The starting design was an antibody Fv set against a mostly helical face of its target, a B12-binding domain-containing protein from Bacillota.

Target sequence: MTREELLKAIITELQKGKIKDFNEHVQEALREQIPATVLLNDAFLVAMQNVADKWSQGKAFIPEVLIAAGCLNSGLD

Starting design: VH: QVQLVQSGGGVVQPGRSLKLSCLASGYTSNFYFMNWVKQRPGRGLEWIGRIYPRKGIIHYNQDFKDRFTISRDKSKNTLYLQMNSLRPEDTAVYYCARALLIMFIDWGQGTLVTVSS VL: DIQMTQSPSTLSASVGDRVTITCKASENILIALSWYQQKPGKAPKLLIYGASNLQTGVPSRFSGSGSGTDFTLTISSLQPDDFATYYCGQQYDIPATFGQGTKVEVK

Predicted complex (target, then binder):
């Protein structure tokens, strides 16, 4: 998987709540030494806004989103 | 580096009011929640409420809703807790905390409020 | 409201011991559980999120497990820096709630 394909997959998986795939691909990106600044691109930040907006409105909390949030936190280091 | 710097505490008489402040810095993303958490001396943690600054949506623990108000000054990136009709059981350390969804990732240093005659 | 119950309330241990703390939720919270460490005079510090994920900078001797209602924090070999009070907490549903705390102290 190319770097661009990996990053696009991470964003799509976050937006869709595909937590297992998201977590695996974030860990792969970290192992391949992709900088956190690359992972935190504009598309990723918009996806996180969408997740937080839904949470703030009382939408059902999806377990997949819990892992996505944790992976973002790890990537911020 | 994220910093949450708290102020506004002190000793007050029962029935009085107090406004706590929490100045946030070191991040620019807008998808975090800001929370207030109470800890009485020698006791556990009790959640007061949160604000989602991006949408201005506020949620309260019902135990605090009638006397405590959460607000913010967006231009100063400052979170407030207005505490009214204070009682001796409100004596506690009050923390602000930045949350990513379900986890409190950054905490302020705490502000002591003492309600005493 | 979701009640969080920790066991034990106090735990006496020596450096090198394996320490296990449990947390039980009154309702299914899936994996939406975090663990926090607090030392006297200090704010809580996040250790574990999503039941089992280690926060950045937390030593690997800390681990978490569980899902649903039953959760465990384990310290594989207690160090001097680990004497503290530990809290589990959930924000799965409003109001957010915490366990009553477990004080780990010198035996």
């Amino acid at each position: 998987m190319t770097r661009e394909e990996l990053l696009k997959a991470i964003i799509t998986e976050l937006q869709k709540g595909k937590i297992k795939d998201f977590n695996e691909h974030v860990q792969e990106a970290l192992r391949e030494q992709i900088p956190a600044t690359v992972l935190l691109n504009d598309a990723f930040l918009v996806a996180m806004q969408n997740v937080a907006d839904k949470w703030s409105q009382g939408k059902a909390f999806i377990p997949e989103v819990l892992i996505a949030a944790g992976c973002l936190n790890s990537g911020l280091d | 580096q994220v910093q949450l710097v708290q102020s506004g505490g002190g000793v007050v008489q029962p029935g009085r009011s107090l406004k706590l402040s929490c100045l946030a810095s070191g991040y620019t993303s807008n998808f975090y929640f800001m929370n207030w958490v109470k800890q009485r001396p020698g006791r556990g943690l009790e959640w007061i409420g949160r604000i989602y600054p991006r949408k201005g949506i506020i949620h309260y623990n019902q135990d605090f809703k009638d006397r405590f108000t959460i607000s913010r000054d967006k231009s100063k990136n400052t979170l407030y807790l207005q505490m009214n009709s204070l009682r001796p059981e409100d004596t506690a350390v009050y923390y602000c905390a930045r949350a990513l969804l379900i986890m409190f990732i950054d905490w302020g240093q705490g502000t002591l409020v003492t309600v005493s005659s | 409201d979701i009640q969080m119950t920790q066991s034990p309330s106090t735990l006496s241990a020596s450096v090198g011991d394996r320490v296990t703390i449990t947390c039980k939720a009154s309702e299914n919270i899936l994996i939406a559980l975090s663990w926090y460490q607090q030392k006297p005079g200090k704010a809580p510090k996040l250790l574990i999120y999503g039941a089992s994920n280690l926060q950045t900078g937390v030593p690997s001797r800390f681990s978490g497990s569980g899902s649903g209602t039953d959760f465990t924090l384990t310290i594989s070999s207690l160090q001097p820096d680990d004497f503290a009070t530990y809290y589990c907490g959930q924000q799965y549903d409003i109001p957010a709630t915490f366990g009553q705390g477990t004080k780990v102290e010198v035996k």

Residues are numbered sequentially along each chain, not by an antibody scheme. In CDR-H1, VH N30 and F31 met target Q49, while VH F33 lay against target A52, W55 and S56. VH Y52, R54 and K55 of CDR-H2 surrounded target D53, and VH L101 and I102 of CDR-H3 rested on target W55 and F61. VL touched target P63, I67 and G70. All structures and binding effects were computed, not measured. Each round applied mutations to the best design so far, termed the template.

In round 1, F to A at VH position 33 with Q to Y at VL position 55 was predicted to disfavor binding strongly. The variant could not be placed reliably on the target. Since VL Q55 had made no lasting contact, the likelier cause was removal of the ring covering target A52, W55 and S56.

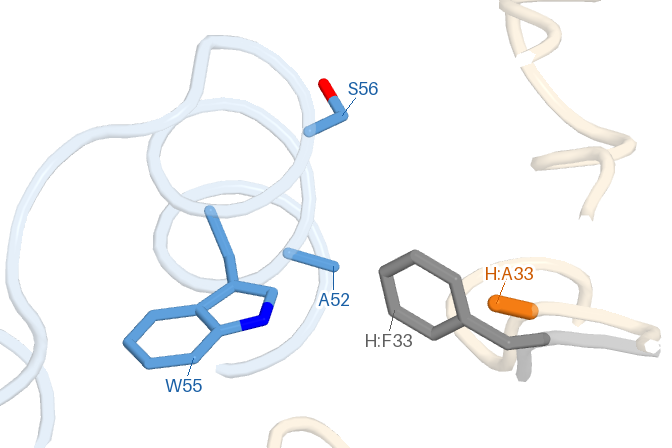
F to A at VH position 33 beside target A52, W55 and S56, with the old side chain gray, the new one orange and target residues blue. Each close-up shows one of several predicted models, with close polar atoms joined by dashes; the discussion ignores those that don't recur across predictions.

When round 2 introduced H to Y at VH position 59 and L to W at VH position 101, the target was expected to be held far more weakly. No dependable binding geometry emerged. VH H59 had only grazed target S56, whereas VH L101 had fitted among target V51, A52, W55 and F61, where tryptophan may have been too bulky.

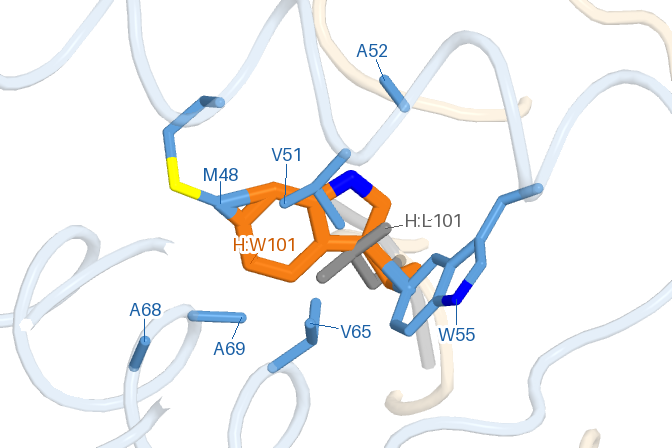
L to W at VH position 101 among target M48, V51, A52 and W55.

In round 3, the computed effect of S to Q at VH position 29 and R to K at VH position 54 was improved engagement. Serine had scarcely reached target L45, but the longer glutamine lay against target L76. Lysine gave up arginine's hydrogen bond to target Q49 while keeping the salt bridge to D53. The added packing may have outweighed that loss, and both mutations entered the template.

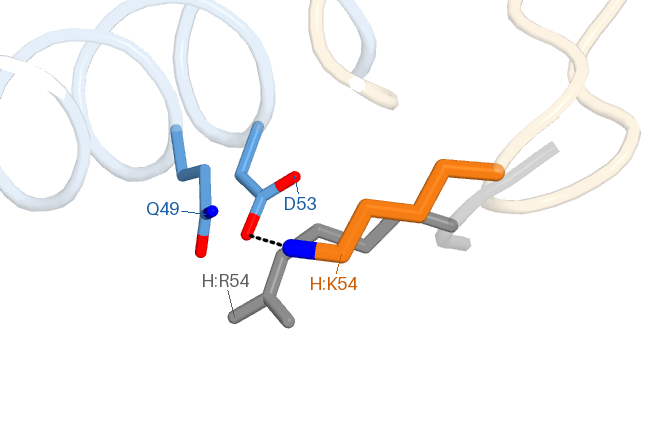
R to K at VH position 54 near target Q49 and D53.

Carrying F to I at VH position 31 and K to N at VH position 55, the round 4 variant was predicted to be a stronger binder than the template. Isoleucine remained on target M48 and Q49 but left L45, which VH Q29 took up. Asparagine exchanged lysine's contact with target D53 for a hydrogen bond to S56. Either change could have helped, and both were retained.

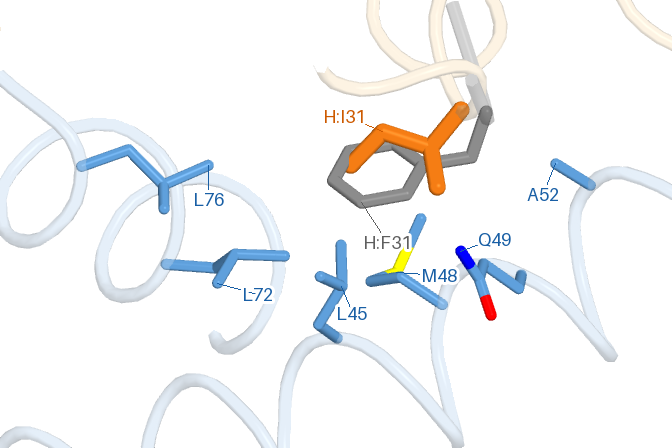
F to I at VH position 31 near target L45, M48 and Q49.

Given I to S at VH position 31 and I to N at VH position 57, the round 5 variant was expected to fall far short of the template. Serine no longer reached target M48, and asparagine replaced packing against target S56 with a hydrogen bond to its backbone. That bond apparently could not compensate for two lost hydrophobic side chains.

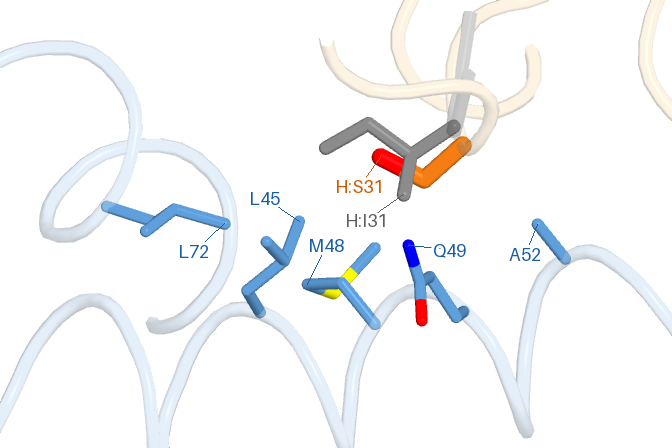
I to S at VH position 31 near target M48 and Q49.

In round 6, Y to D at VH position 52 with T to S at VL position 56 strongly disfavored modelled binding. Tyrosine had covered target A52, D53 and S56 and hydrogen-bonded to D53. Aspartate bonded to target S56 but put a negative charge beside D53, probably repelling it, and VH K54 and I57 lost packing. The VL mutation cost a hydrogen bond to target S74, although VH R98 gained one to target N73.

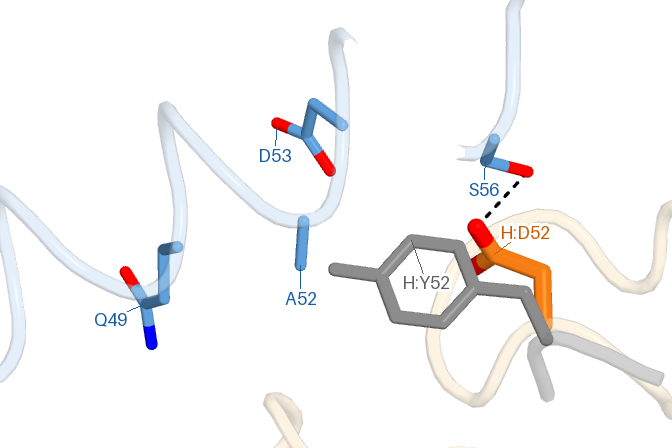
Y to D at VH position 52 beside target A52, D53 and S56.

With Q to V at VH position 29 and I to T at VH position 31 in round 7, the predicted hold on the target was weaker. Valine lost glutamine's contacts with target L45 and L76, and threonine kept target Q49 but not M48. Both side chains were presumably too short for this hydrophobic patch.

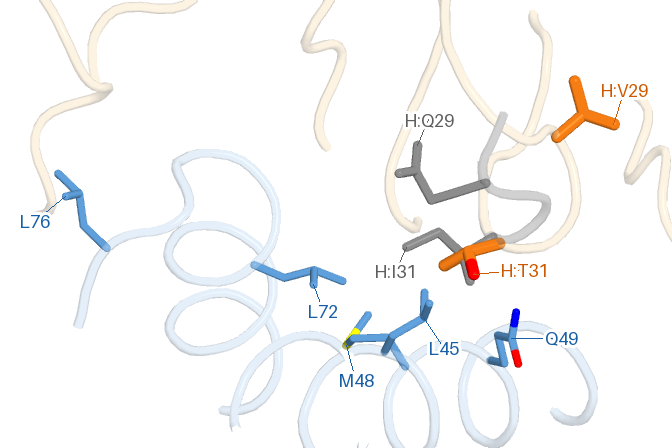
Q to V at VH position 29 and I to T at VH position 31 near target L45, M48, Q49 and L76.

In round 8, the computed effect of I to K at VH position 31 and Y to F at VL position 49 was greatly reduced engagement. The VL framework ring still met target G70. Lysine, however, lost target M48, while VH Q29 left target L45 and VH N30 lost its hydrogen bond to target Q49. A charge beside the hydrophobic patch seemed to unsettle CDR-H1.

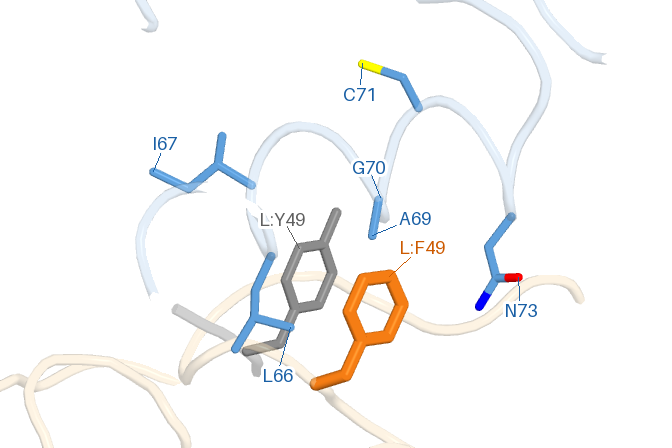
Y to F at VL position 49 near target L66, I67 and G70.

Bearing Y to G at VH position 52 and Y to F at VL position 49, the round 9 variant was modelled as a much weaker binder. Glycine kept none of tyrosine's contacts, and both the VH K54 salt bridge to target D53 and the VH N30 bond to target Q49 disappeared. VL F49 touched target I67 as well as G70, so the missing VH ring was the more plausible cause.

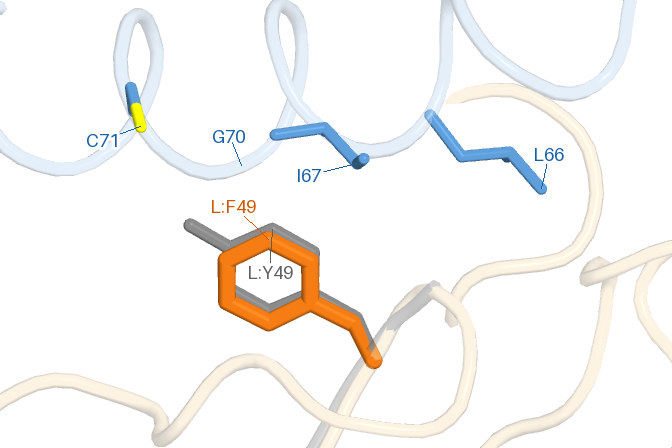
Y to F at VL position 49 with target L66, I67, G70 and C71.

Given I to V at VH position 102 and Q to L at VL position 91, the round 10 variant was expected roughly to equal the template. Valine touched target W55, F61 and L66, where this template's isoleucine met only W55, and leucine brought VL position 91 onto target W55. The added contacts did not explain the neutral result, and neither mutation was kept.

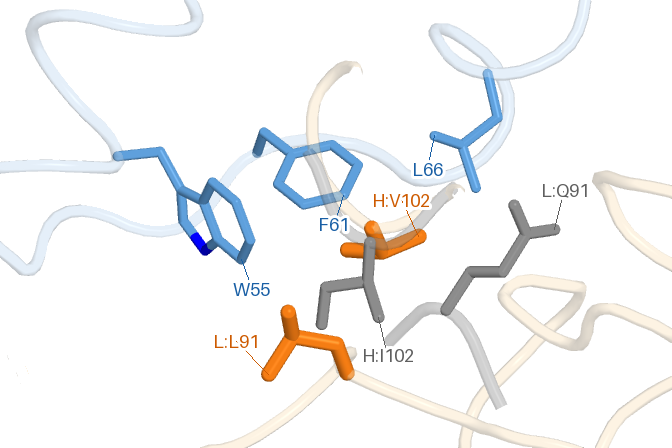
I to V at VH position 102 and Q to L at VL position 91 near target W55, F61 and L66.

In round 11, Y to H at VH position 52 with D to E at VL position 93 was predicted to disfavor binding heavily. The modelled complex was too uncertain to assign contacts. VL D93 had not engaged the target steadily, suggesting that histidine's smaller, more polar ring could not reproduce tyrosine's packing and its bond to target D53.

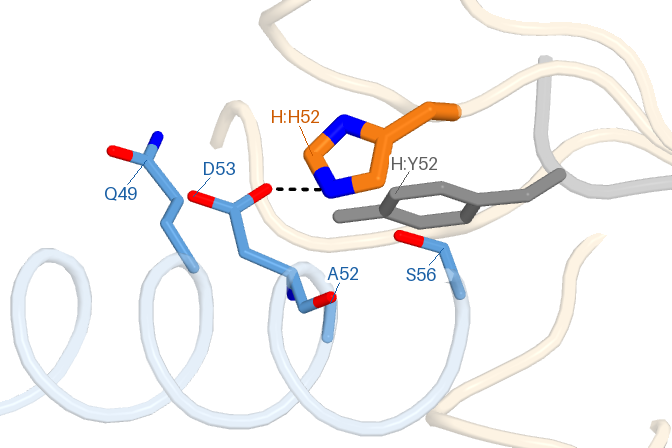
Y to H at VH position 52 beside target A52, D53 and S56.

With Q to M at VL position 91 and I to F at VL position 94 in round 12, the target was expected to be held more tightly. Neither original CDR-L3 residue had made a persistent contact, but both replacements lay against target W55. Flexible methionine and aromatic phenylalanine plausibly suited its broad indole ring, and the pair joined the template.

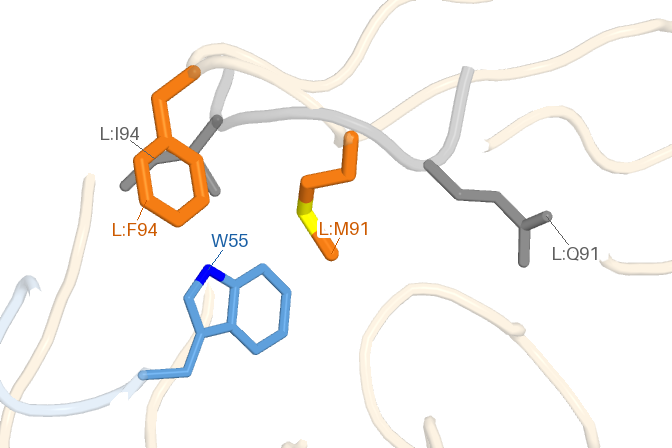
Q to M at VL position 91 and I to F at VL position 94 around target W55, with the old binder superposed on the new pose.

In round 13, the predicted effect of Y to F at VH position 32 and L to Y at VL position 30 was better engagement. VH F32 settled onto target L76, which tyrosine had only brushed, perhaps because a ring without a hydroxyl better matched leucine. VL Y30 maintained contact with target P63, although VL A32 lost it. Both mutations were carried forward, their separate contributions unresolved.

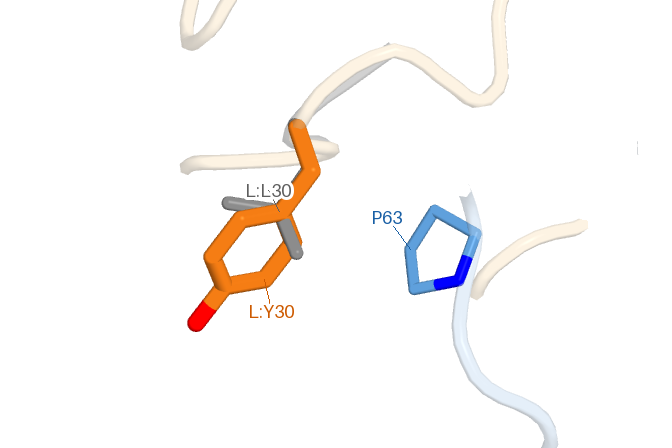
L to Y at VL position 30 beside target P63.

Carrying L to D at VH position 100 and I to L at VL position 31, the round 14 variant was computed to be a far weaker binder. Aspartate abandoned target M48 and A69 and only skirted S74, consistent with the cost of burying a charge. VL L31 hardly met target I67, where isoleucine had spanned P63, E64 and I67. The Fv shifted, bringing VH L101 onto target A52 but drawing VH Q29 off target L45 and L76.

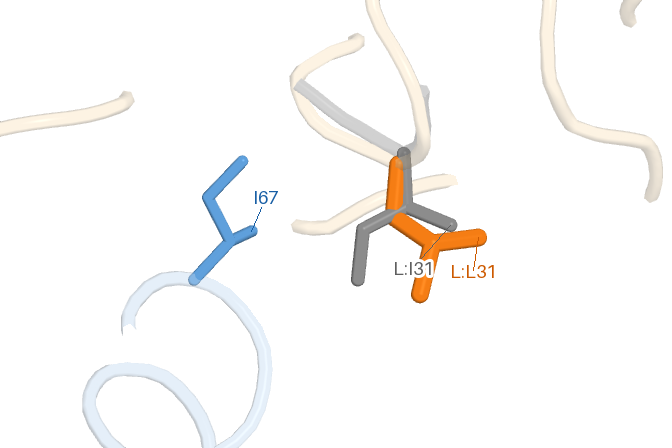
I to L at VL position 31 beside target I67, with the old binder superposed on the new pose.

Given F to M at VH position 33 and Y to Q at VH position 52, the round 15 variant was expected to bind far less well than the template. No trustworthy placement was obtained. Both rings had rested on target A52 and S56, and flexible side chains probably could not replace their flat surfaces.

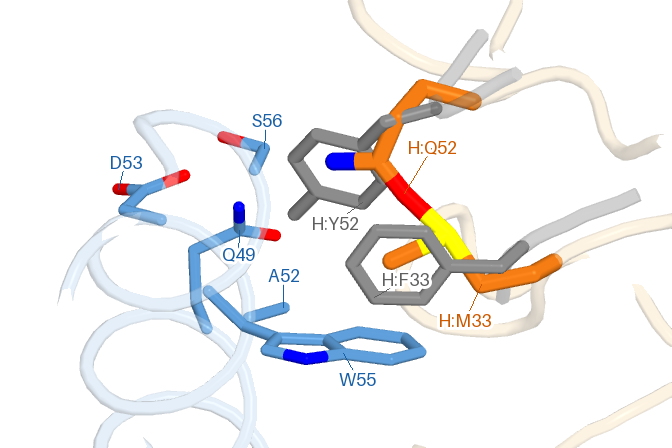
F to M at VH position 33 and Y to Q at VH position 52 near target A52, D53, W55 and S56.

In round 16, F to L at VH position 33 with A to L at VL position 32 sharply disfavored predicted binding. VH L33 kept target W55 but lost A52 and S56. VL L32 reached target F61, P63 and L66, yet VL Y30 left target P63, VH F32 left target L76 and VH L100 left target M48. Loss of the ring, crowding in CDR-L1, or both may have been responsible.

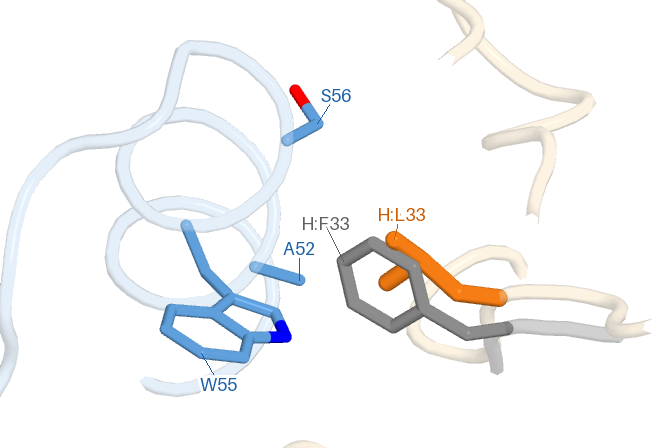
F to L at VH position 33 beside target A52, W55 and S56.

When round 17 combined F to L at VH position 33 with I to F at VH position 102, the modelled hold on the target was much weaker. Leucine again missed target A52 and S56, while phenylalanine retained target W55 but lost F61 and L66, suggesting a poorer fit. As in round 16, VH R50 gained a hydrogen bond to the backbone of target W55, apparently without making up the difference.

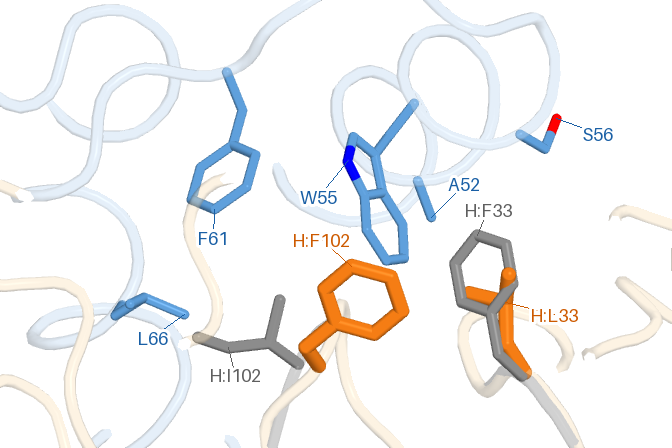
F to L at VH position 33 and I to F at VH position 102 near target A52, W55, S56, F61 and L66.

The best design combined the mutations of rounds 3, 4, 12 and 13, and was predicted to bind far better than the starting design, through a confidently modelled interface.

Final design: VH: QVQLVQSGGGVVQPGRSLKLSCLASGYTQNIFFMNWVKQRPGRGLEWIGRIYPKNGIIHYNQDFKDRFTISRDKSKNTLYLQMNSLRPEDTAVYYCARALLIMFIDWGQGTLVTVSS VL: DIQMTQSPSTLSASVGDRVTITCKASENIYIALSWYQQKPGKAPKLLIYGASNLQTGVPSRFSGSGSGTDFTLTISSLQPDDFATYYCGQMYDFPATFGQGTKVEVK

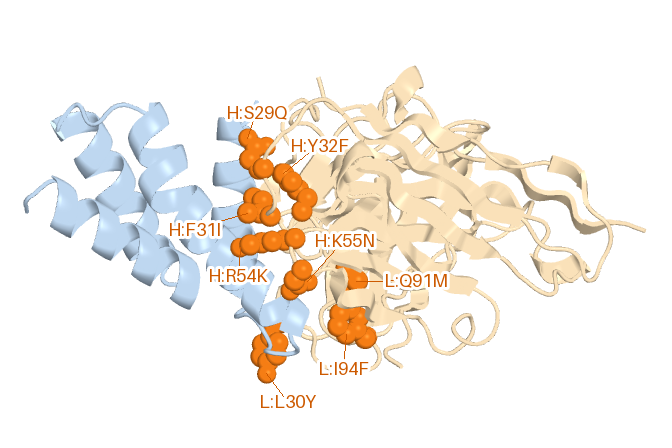
The final complex, with the target pale blue, the binder pale orange and side chains differing from the start shown as orange spheres.

Because mutations came in pairs, individual preferences remained inferences. The predictions favored an aromatic core of VH F33 and Y52 over target A52 and S56, with target D53 met by the tyrosine hydroxyl and a positive charge at VH position 54, and VH N30 and N55 supplying nearby hydrogen bonds. They favored surrounding target W55 with aliphatic VH L101 and I102 and hydrophobic VL M91 and F94. The patch of target L45, M48 and L76 was best served by the long VH Q29 and nonpolar VH I31, F32 and L100, while VL Y30 and I31 covered target P63. The predictions argued against replacing either core ring, placing an acid beside target D53, putting polar or charged residues at VH positions 31 and 100, or introducing bulky aromatics at VH positions 101 and 102.